# Editing a nanobody against a PrcB C-terminal domain protein

Our target was a PrcB C-terminal domain-containing protein from Mediterraneibacter: MERKKQSMWKTFALAFCLLLSLEAGGCVRQEKKNSEQHELEIKVVTEEAIPEELMSLIEKNKKTPFRLTFADQGKLYLAEGYGEQKTTGYSVEVDRLCETQETVYIHTGLLGPEKGEEKKEIATYPYVVVELEETEKNIRFE

Our starting binder was this nanobody: QVQLVESGGGLVQAEGSLRLSCLVSGDTSSFGRVGWYRQAPGKQREFVARINALGVPRYADSVRGRFTISKDNSKKTLYLQMGSLQPEDTAVYYCRLRRLGDYWGQGTQVTVSS

Predicted complex (target, then binder):
Amino acid sequence: MERKKQSMWKTFALAFCLLLSLEAGGCVRQEKKNSEQHELEIKVVTEEAIPEELMSLIEKNKKTPFRLTFADQGKLYLAEGYGEQKTTGYSVEVDRLCETQETVYIHTGLLGPEKGEEKKEIATYPYVVVELEETEKNIRFE
Amino acid sequence: QVQLVESGGGLVQAEGSLRLSCLVSGDTSSFGRVGWYRQAPGKQREFVARINALGVPRYADSVRGRFTISKDNSKKTLYLQMGSLQPEDTAVYYCRLRRLGDYWGQGTQVTVSS
Repeated sequence: MERKKQSMWKTFALAFCLLLSLEAGGCVRQEKKNSEQHELEIKVVTEEAIPEELMSLIEKNKKTPFRLTFADQGKLYLAEGYGEQKTTGYSVEVDRLCETQETVYIHTGLLGPEKGEEKKEIATYPYVVVELEETEKNIRFE
Repeated sequence: QVQLVESGGGLVQAEGSLRLSCLVSGDTSSFGRVGWYRQAPGKQREFVARINALGVPRYADSVRGRFTISKDNSKKTLYLQMGSLQPEDTAVYYCRLRRLGDYWGQGTQVTVSS
């Protein structure tokens, strides 16, 4: 199920995003035909709270951009990584998390170091993990 | 629309401590990247500390070891615990939120006397 859904999601997300990419904003401010979207509480999971198996998958995939879903004990985890960065100071921020009757949408962005922030010239692998209640809905990374 | 309201500034003697708070309202979720900046008279606004969505803090060199940033998602409040304060820390301190936009608070004055 995840393998087939992952492939179909990437295909649909790309085509859908092409039609709306210039107008991207918050979930309720996008120009979409299906505007009945409900914002979800964004529950970012700390590293200590990530299930061990999911952490292993993140470590395995971290060097290139990745998107993962992982169900555990009644929860659904959405993970997105941006691959290798040249320095410290990068973080992944969740810009939007919302749902329709059929689909959960998540959008993230990568932010770099602040001006005046100490940074080191070492490789880093920024990612974020968001927790939801387990759902039958499709998951779409935008 | 998002609003940021700082509080907790004031006058304190050198080596003293203050705790700043920033209440975030109007957002439907937890924080994105949130942080503190400061501006001393006649100087540019400078970075002090930030905390990302994973709870990882970062600090300017000038405050590392003396200041601690934290947040309480349930209260939608960002904190800056400032210790070992020096006259050079005198500034207006601003709360900043980066998520879908870039939001700033009105600032709170911190004055450290020698």

The site spanned a target loop from Leu40 to Thr46, strand residues including Ser91, Glu93, Asp95 and Leu111, and an acidic loop carrying Glu114, Glu117 and Glu118. Numbering runs sequentially along each chain, without an antibody scheme. Every structure and outcome here was computed, and none was measured at the bench.

## 1. Ser29Tyr and Arg99Ile

We began with two binder edits together. Ser29, in CDR1, grazed the target's Leu40 and Ile42, while Arg99, in CDR3, brushed its Ile42, Val94 and Asp95. The pair made for a worse predicted binder and was dropped. No reliable pose emerged, and we could not blame either edit separately.

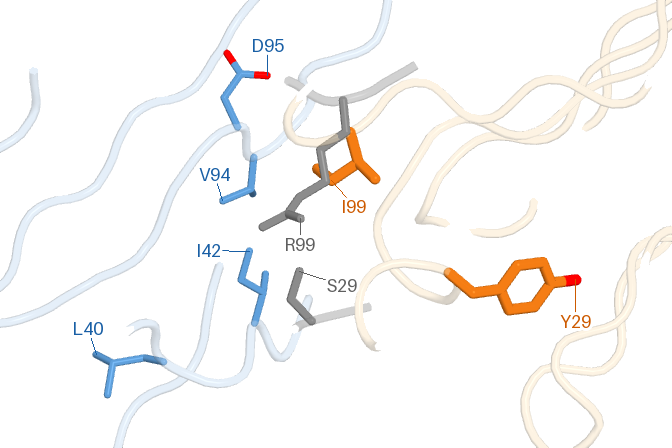
Ser29Tyr and Arg99Ile near target Leu40, Ile42, Val94 and Asp95, with old side chains gray, new ones orange and target residues blue. Each close-up shows one of several predicted models, with close polar atoms joined by dashes; the text goes by what most predictions agree on, which may be fewer bonds.

## 2. Phe31Val

Phe31, in CDR1, had no stable contact with the target. The valine variant was predicted to bind about as tightly as the starting design. Valine made no lasting contact either, which probably explained the indifference, and phenylalanine stayed.

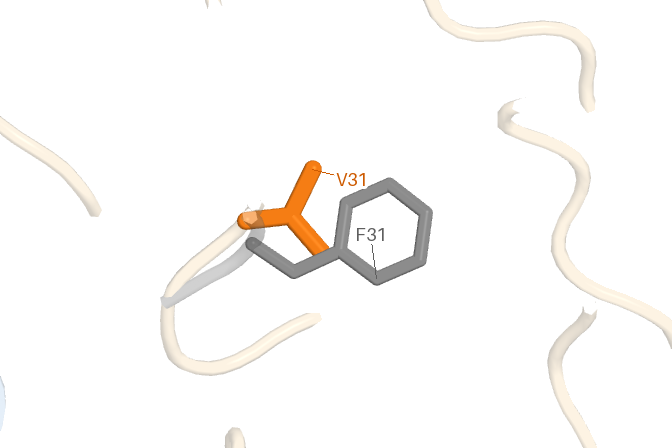
Phe31Val, with no target residue close enough to draw.

## 3. Leu100Ile

Leu100, in CDR3, rested against the target's Asp95. The isoleucine variant was a weaker predicted binder and was set aside. Its pose was uncertain, so we had no contacts to explain the loss.

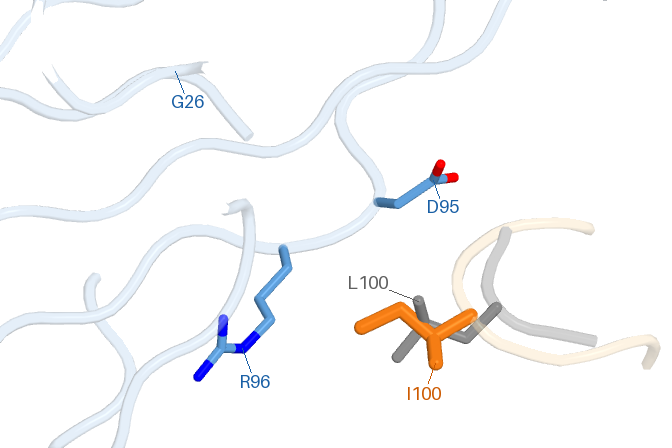
Leu100Ile beside target Gly26, Asp95 and Arg96.

## 4. Tyr59Asn

Tyr59, in CDR2, only skimmed the target's Glu118. With asparagine, the binder was expected to bind about as tightly. Asn59 formed a backbone-to-backbone hydrogen bond with Glu118, but such a bond needs no particular side chain. Tyrosine remained.

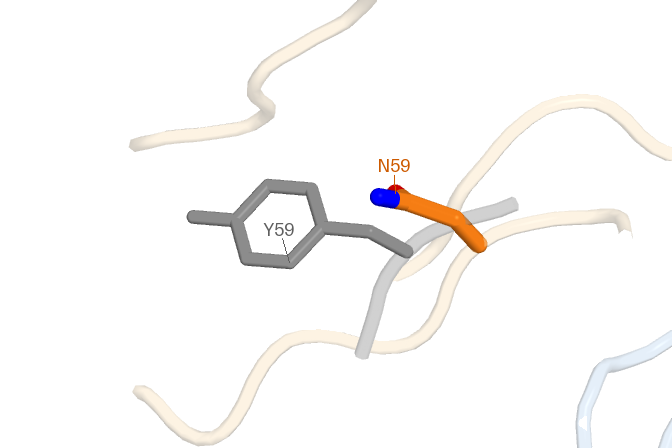
Tyr59Asn, with no target residue within drawing range.

## 5. Arg98Lys and Leu100Ile

In CDR3, Arg98 lay against the target's Leu111 and formed a salt bridge with its Glu114, while Leu100 touched its Asp95. Together, the edits left predicted binding essentially unchanged, and neither was kept. Lys98 retained Leu111 but lost the bridge, and Ile100 still met Asp95. The contacts did not explain why isoleucine was tolerated here but not alone.

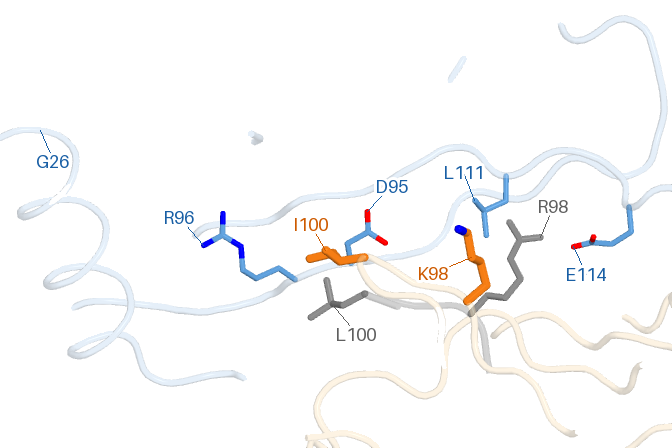
Arg98Lys and Leu100Ile among target Gly26, Asp95, Arg96, Leu111 and Glu114.

## 6. Leu100Gly

This edit removed the binder side chain that leaned on the target's Asp95. The modelled complex bound far more tightly, and this became the best design so far. Gly100 hydrogen-bonded to Asp95 through its backbone. Leucine and isoleucine are greasy partners for a carboxylate, and glycine probably let the polar main chain approach instead.

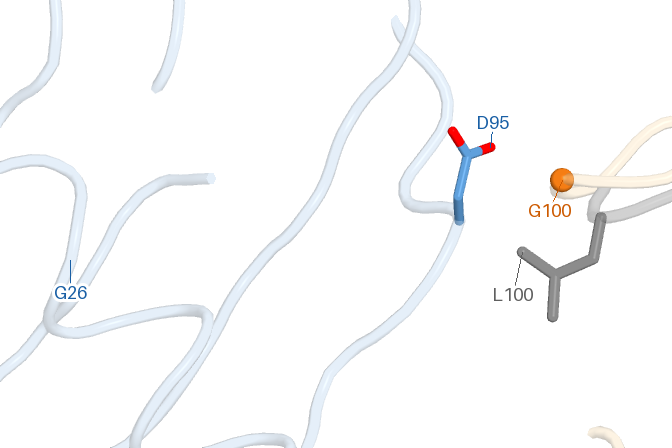
Leu100Gly near target Gly26 and Asp95.

## 7. Arg33Lys and Arg96His

Arg33, in CDR1, hydrogen-bonded to the target's Ser91 and Glu93 and to the backbone of its Gly89, Leu111 and Gly112. Both it and the binder's Arg96, in CDR3, formed salt bridges with target Glu114. The double variant was a far weaker predicted binder and was discarded. It had no dependable pose. Lysine plausibly could not reproduce arginine's fan of hydrogen bonds, though this design did not separate the two edits.

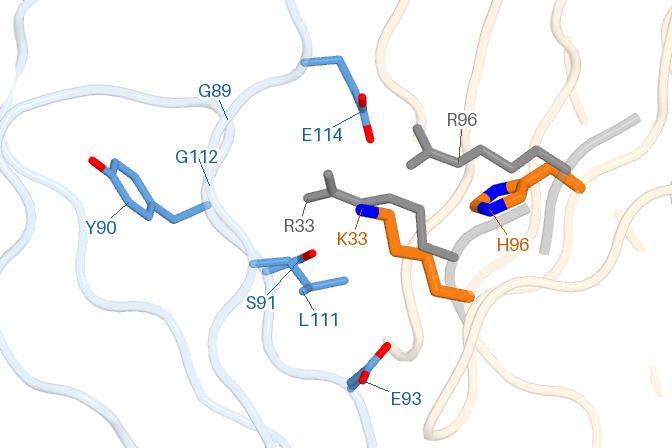
Arg33Lys and Arg96His facing target Gly89, Tyr90, Ser91, Glu93, Leu111, Gly112 and Glu114.

## 8. Phe31Val

With Gly100 in place, the binder's Phe31 still had no steady target partner. With valine, the binder was expected to bind less tightly, so phenylalanine stayed. Val31 reached the target's Ile42 and binder Thr28 met target Glu39, but binder Ser29 lost its contact with Glu41 and its hydrogen bond to the Ile42 backbone. Apparently CDR1 had shifted unfavorably.

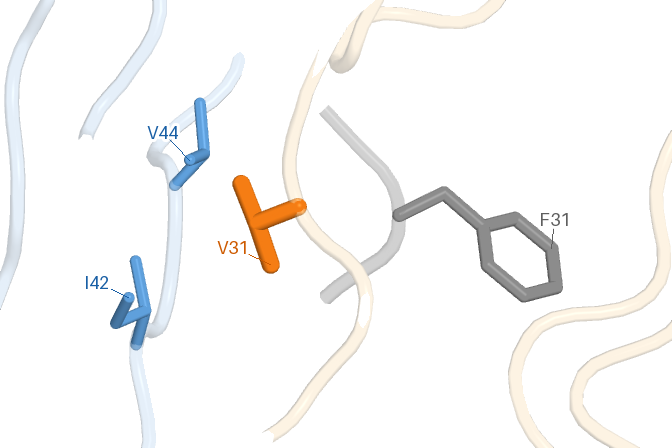
Phe31Val beside target Ile42 and Val44.

## 9. Asn52Asp

Asn52, in CDR2, lightly touched the target's Ser91 and Glu93. Aspartate made for a better predicted binder and joined Gly100 in the best design so far. Asp52 sat more firmly against Ser91. A carboxylate suits a serine hydroxyl, which may have outweighed the cost of bringing negative charge near Glu93.

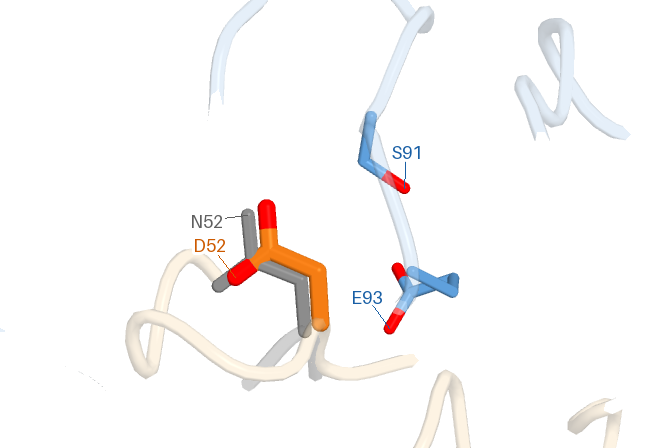
Asn52Asp next to target Ser91 and Glu93.

## 10. Arg99Phe

The binder's Arg99 made only glancing contact with the target's Ile42, Val94 and Asp95. The phenylalanine variant was predicted to bind less tightly and was not kept. The ring settled on Ile42, but binder Gly100 lost its hydrogen bond to Asp95. Hydrophobic contact perhaps could not repay a disturbed loop and the loss of positive charge beside an acidic strand.

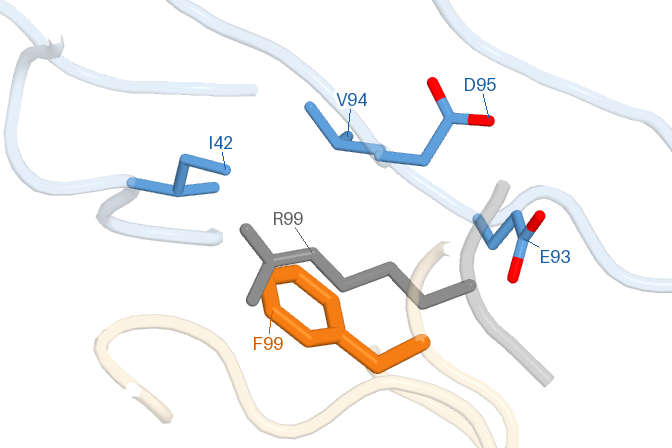
Arg99Phe near target Ile42, Glu93, Val94 and Asp95.

## 11. Arg58Gly and Arg96His

Arg58, in CDR2, lay against the target's Glu117 in a salt bridge, and binder Arg96 paired with target Glu114. This variant was a stronger predicted binder, and both edits entered the best design so far.

Gly58 hardly reached Glu117, and His96 had no steady partner. Elsewhere, binder Ser30 gained contact with target Lys43, and binder Arg98 switched its salt bridge from Glu114 to Glu93. The binder also lost hydrogen bonds from Arg50 to target Gly89 and from Gly100 to target Asp95. The interface seemed to have resettled, though neither edit could claim the credit alone. Tolerance of His96 here pointed to Arg33Lys as the likelier problem in design 7.

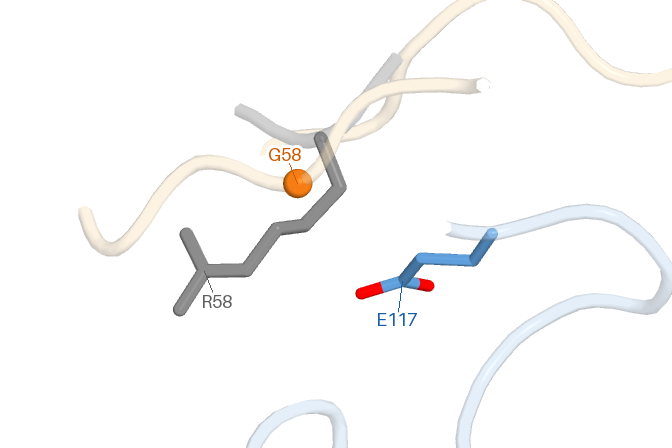
Arg58Gly beside target Glu117.

## 12. Phe31Val

In the rearranged interface, the binder's Phe31 again lacked a stable contact. With valine, binding was expected to weaken, and the edit was dropped. Val31 nestled against the target's Ile42 and Val44, but binder Ser29 and Ser30 lost hydrogen bonds to the Ile42 backbone. Phenylalanine may have helped shape CDR1, a role that mattered only in the improved designs.

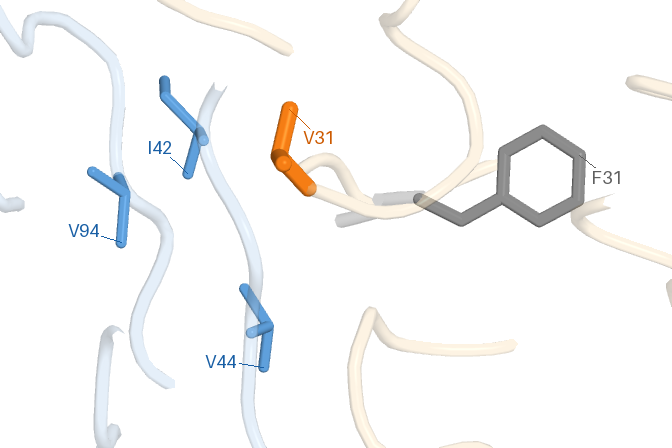
Phe31Val near target Ile42, Val44 and Val94.

## 13. Arg99Phe

The binder's Arg99 now brushed the target's Ile42, Glu93 and Val94. Phenylalanine made for a worse predicted binder, so arginine remained. Phe99 contacted Ile42 and Asp95, while binder Ser29 lost its packing on Ile42, and Ser30 lost both its main-chain bond with Ile42 and its contact with target Lys43. The ring seemed to compete with CDR1 for this patch.

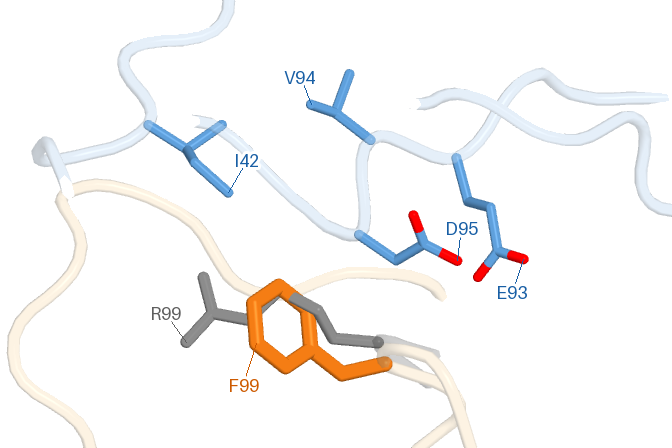
Arg99Phe among target Ile42, Glu93, Val94 and Asp95.

## 14. Gly58Asn

The binder's Gly58 scarcely touched the target's Glu117. The complex with asparagine was predicted to be less tight, and glycine stayed. Asn58 rested on Glu117, and binder Arg50 regained its hydrogen bond to the target's Gly89 backbone. Those gains did not explain the loss, although glycine's small size or flexibility may have suited this position.

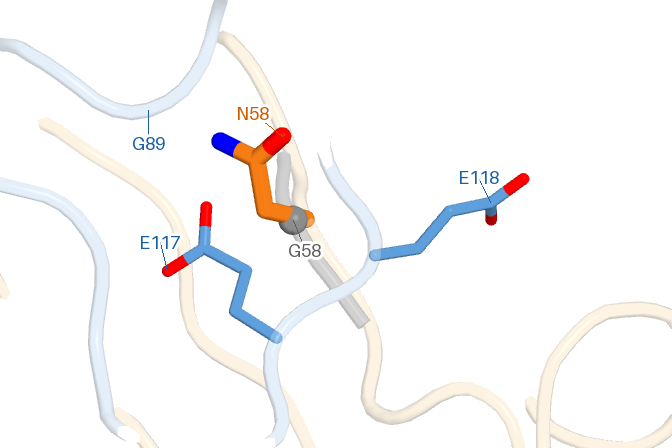
Gly58Asn near target Gly89, Glu117 and Glu118.

## 15. Ser29Thr

The binder's Ser29 sat against the target's Ile42 and hydrogen-bonded to its backbone. The threonine variant was a weaker predicted binder and was set aside. Thr29 kept that bond but leaned on target Glu41, and neighboring Ser30 lost its main-chain bond with Ile42. The extra methyl group probably nudged the loop out of alignment.

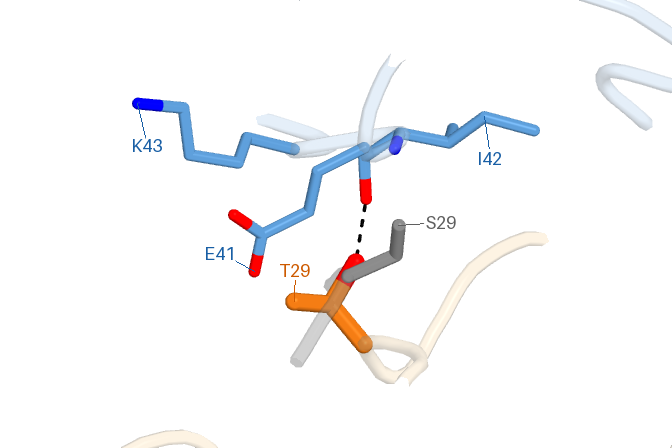
Ser29Thr beside target Glu41, Ile42 and Lys43, with the old binder laid onto the new pose.

## 16. Arg50Thr

Arg50, in CDR2, formed a salt bridge with the target's Glu117. With threonine, the binder was expected to bind about as tightly, and the edit was not adopted. Thr50 only grazed Glu117, while binder Arg33 gained a hydrogen bond to the target's Leu111 backbone. Either the bridge contributed little or the new bond offset its loss.

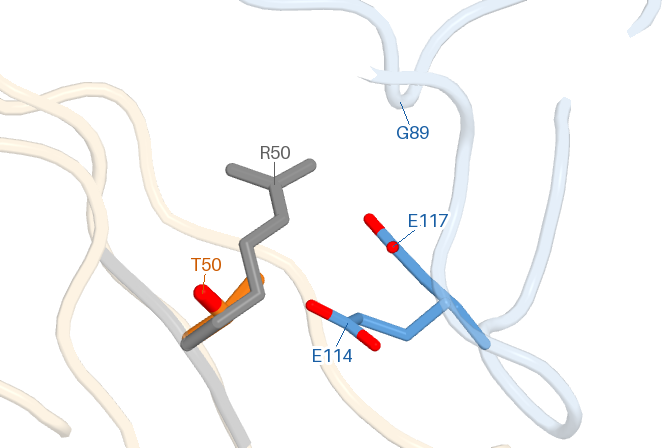
Arg50Thr near target Gly89, Glu114 and Glu117.

## What this target wanted

Design 11 was the best overall, carrying Asn52Asp, Arg58Gly, Arg96His and Leu100Gly. It had a confidently modelled interface and was predicted to bind far better than the start: QVQLVESGGGLVQAEGSLRLSCLVSGDTSSFGRVGWYRQAPGKQREFVARIDALGVPGYADSVRGRFTISKDNSKKTLYLQMGSLQPEDTAVYYCHLRRGGDYWGQGTQVTVSS

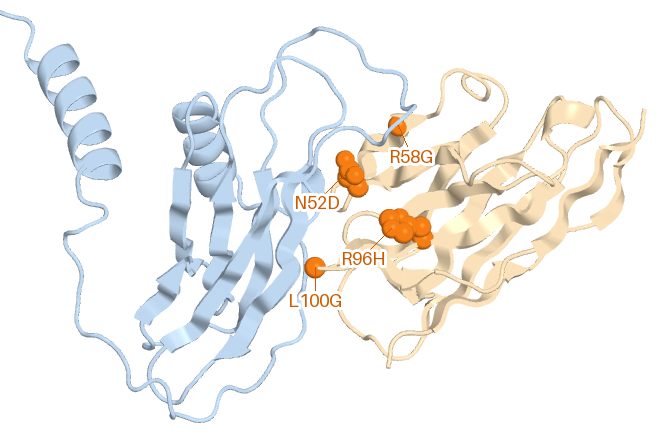
The final complex, with the target pale blue, the binder pale orange and side chains differing from the start as orange spheres.

The predictions favored small polar residues in CDR1, where Ser29 and Ser30 hydrogen-bonded to the target's backbone around Ile42, with Phe31 retained beside them. At the center they favored Arg33, reaching the target's Gly89, Ser91, Gly112 and Glu114, and Asp52, hydrogen-bonded to Ser91. In CDR3 they favored Gly100, whose backbone finally bonded to target Glu93 alongside the salt bridge from binder Arg98.

The binder's framework also met the acidic loop, through Tyr37 at Glu114, Phe47 at Glu114 and Glu117, and Arg64 at Glu118, though these positions were never varied. Not every acid needed an added positive partner: binder Arg50 was replaceable, and Arg58 and Arg96 could go together.

The predictions disfavored hydrophobic bulk at binder position 100, asparagine in place of Gly58, and losing Arg33 and Arg96 together. They also disfavored Thr29, Val31 and Phe99, which made new contacts on the target's Glu41–Val44 stretch at the expense of existing backbone hydrogen bonds.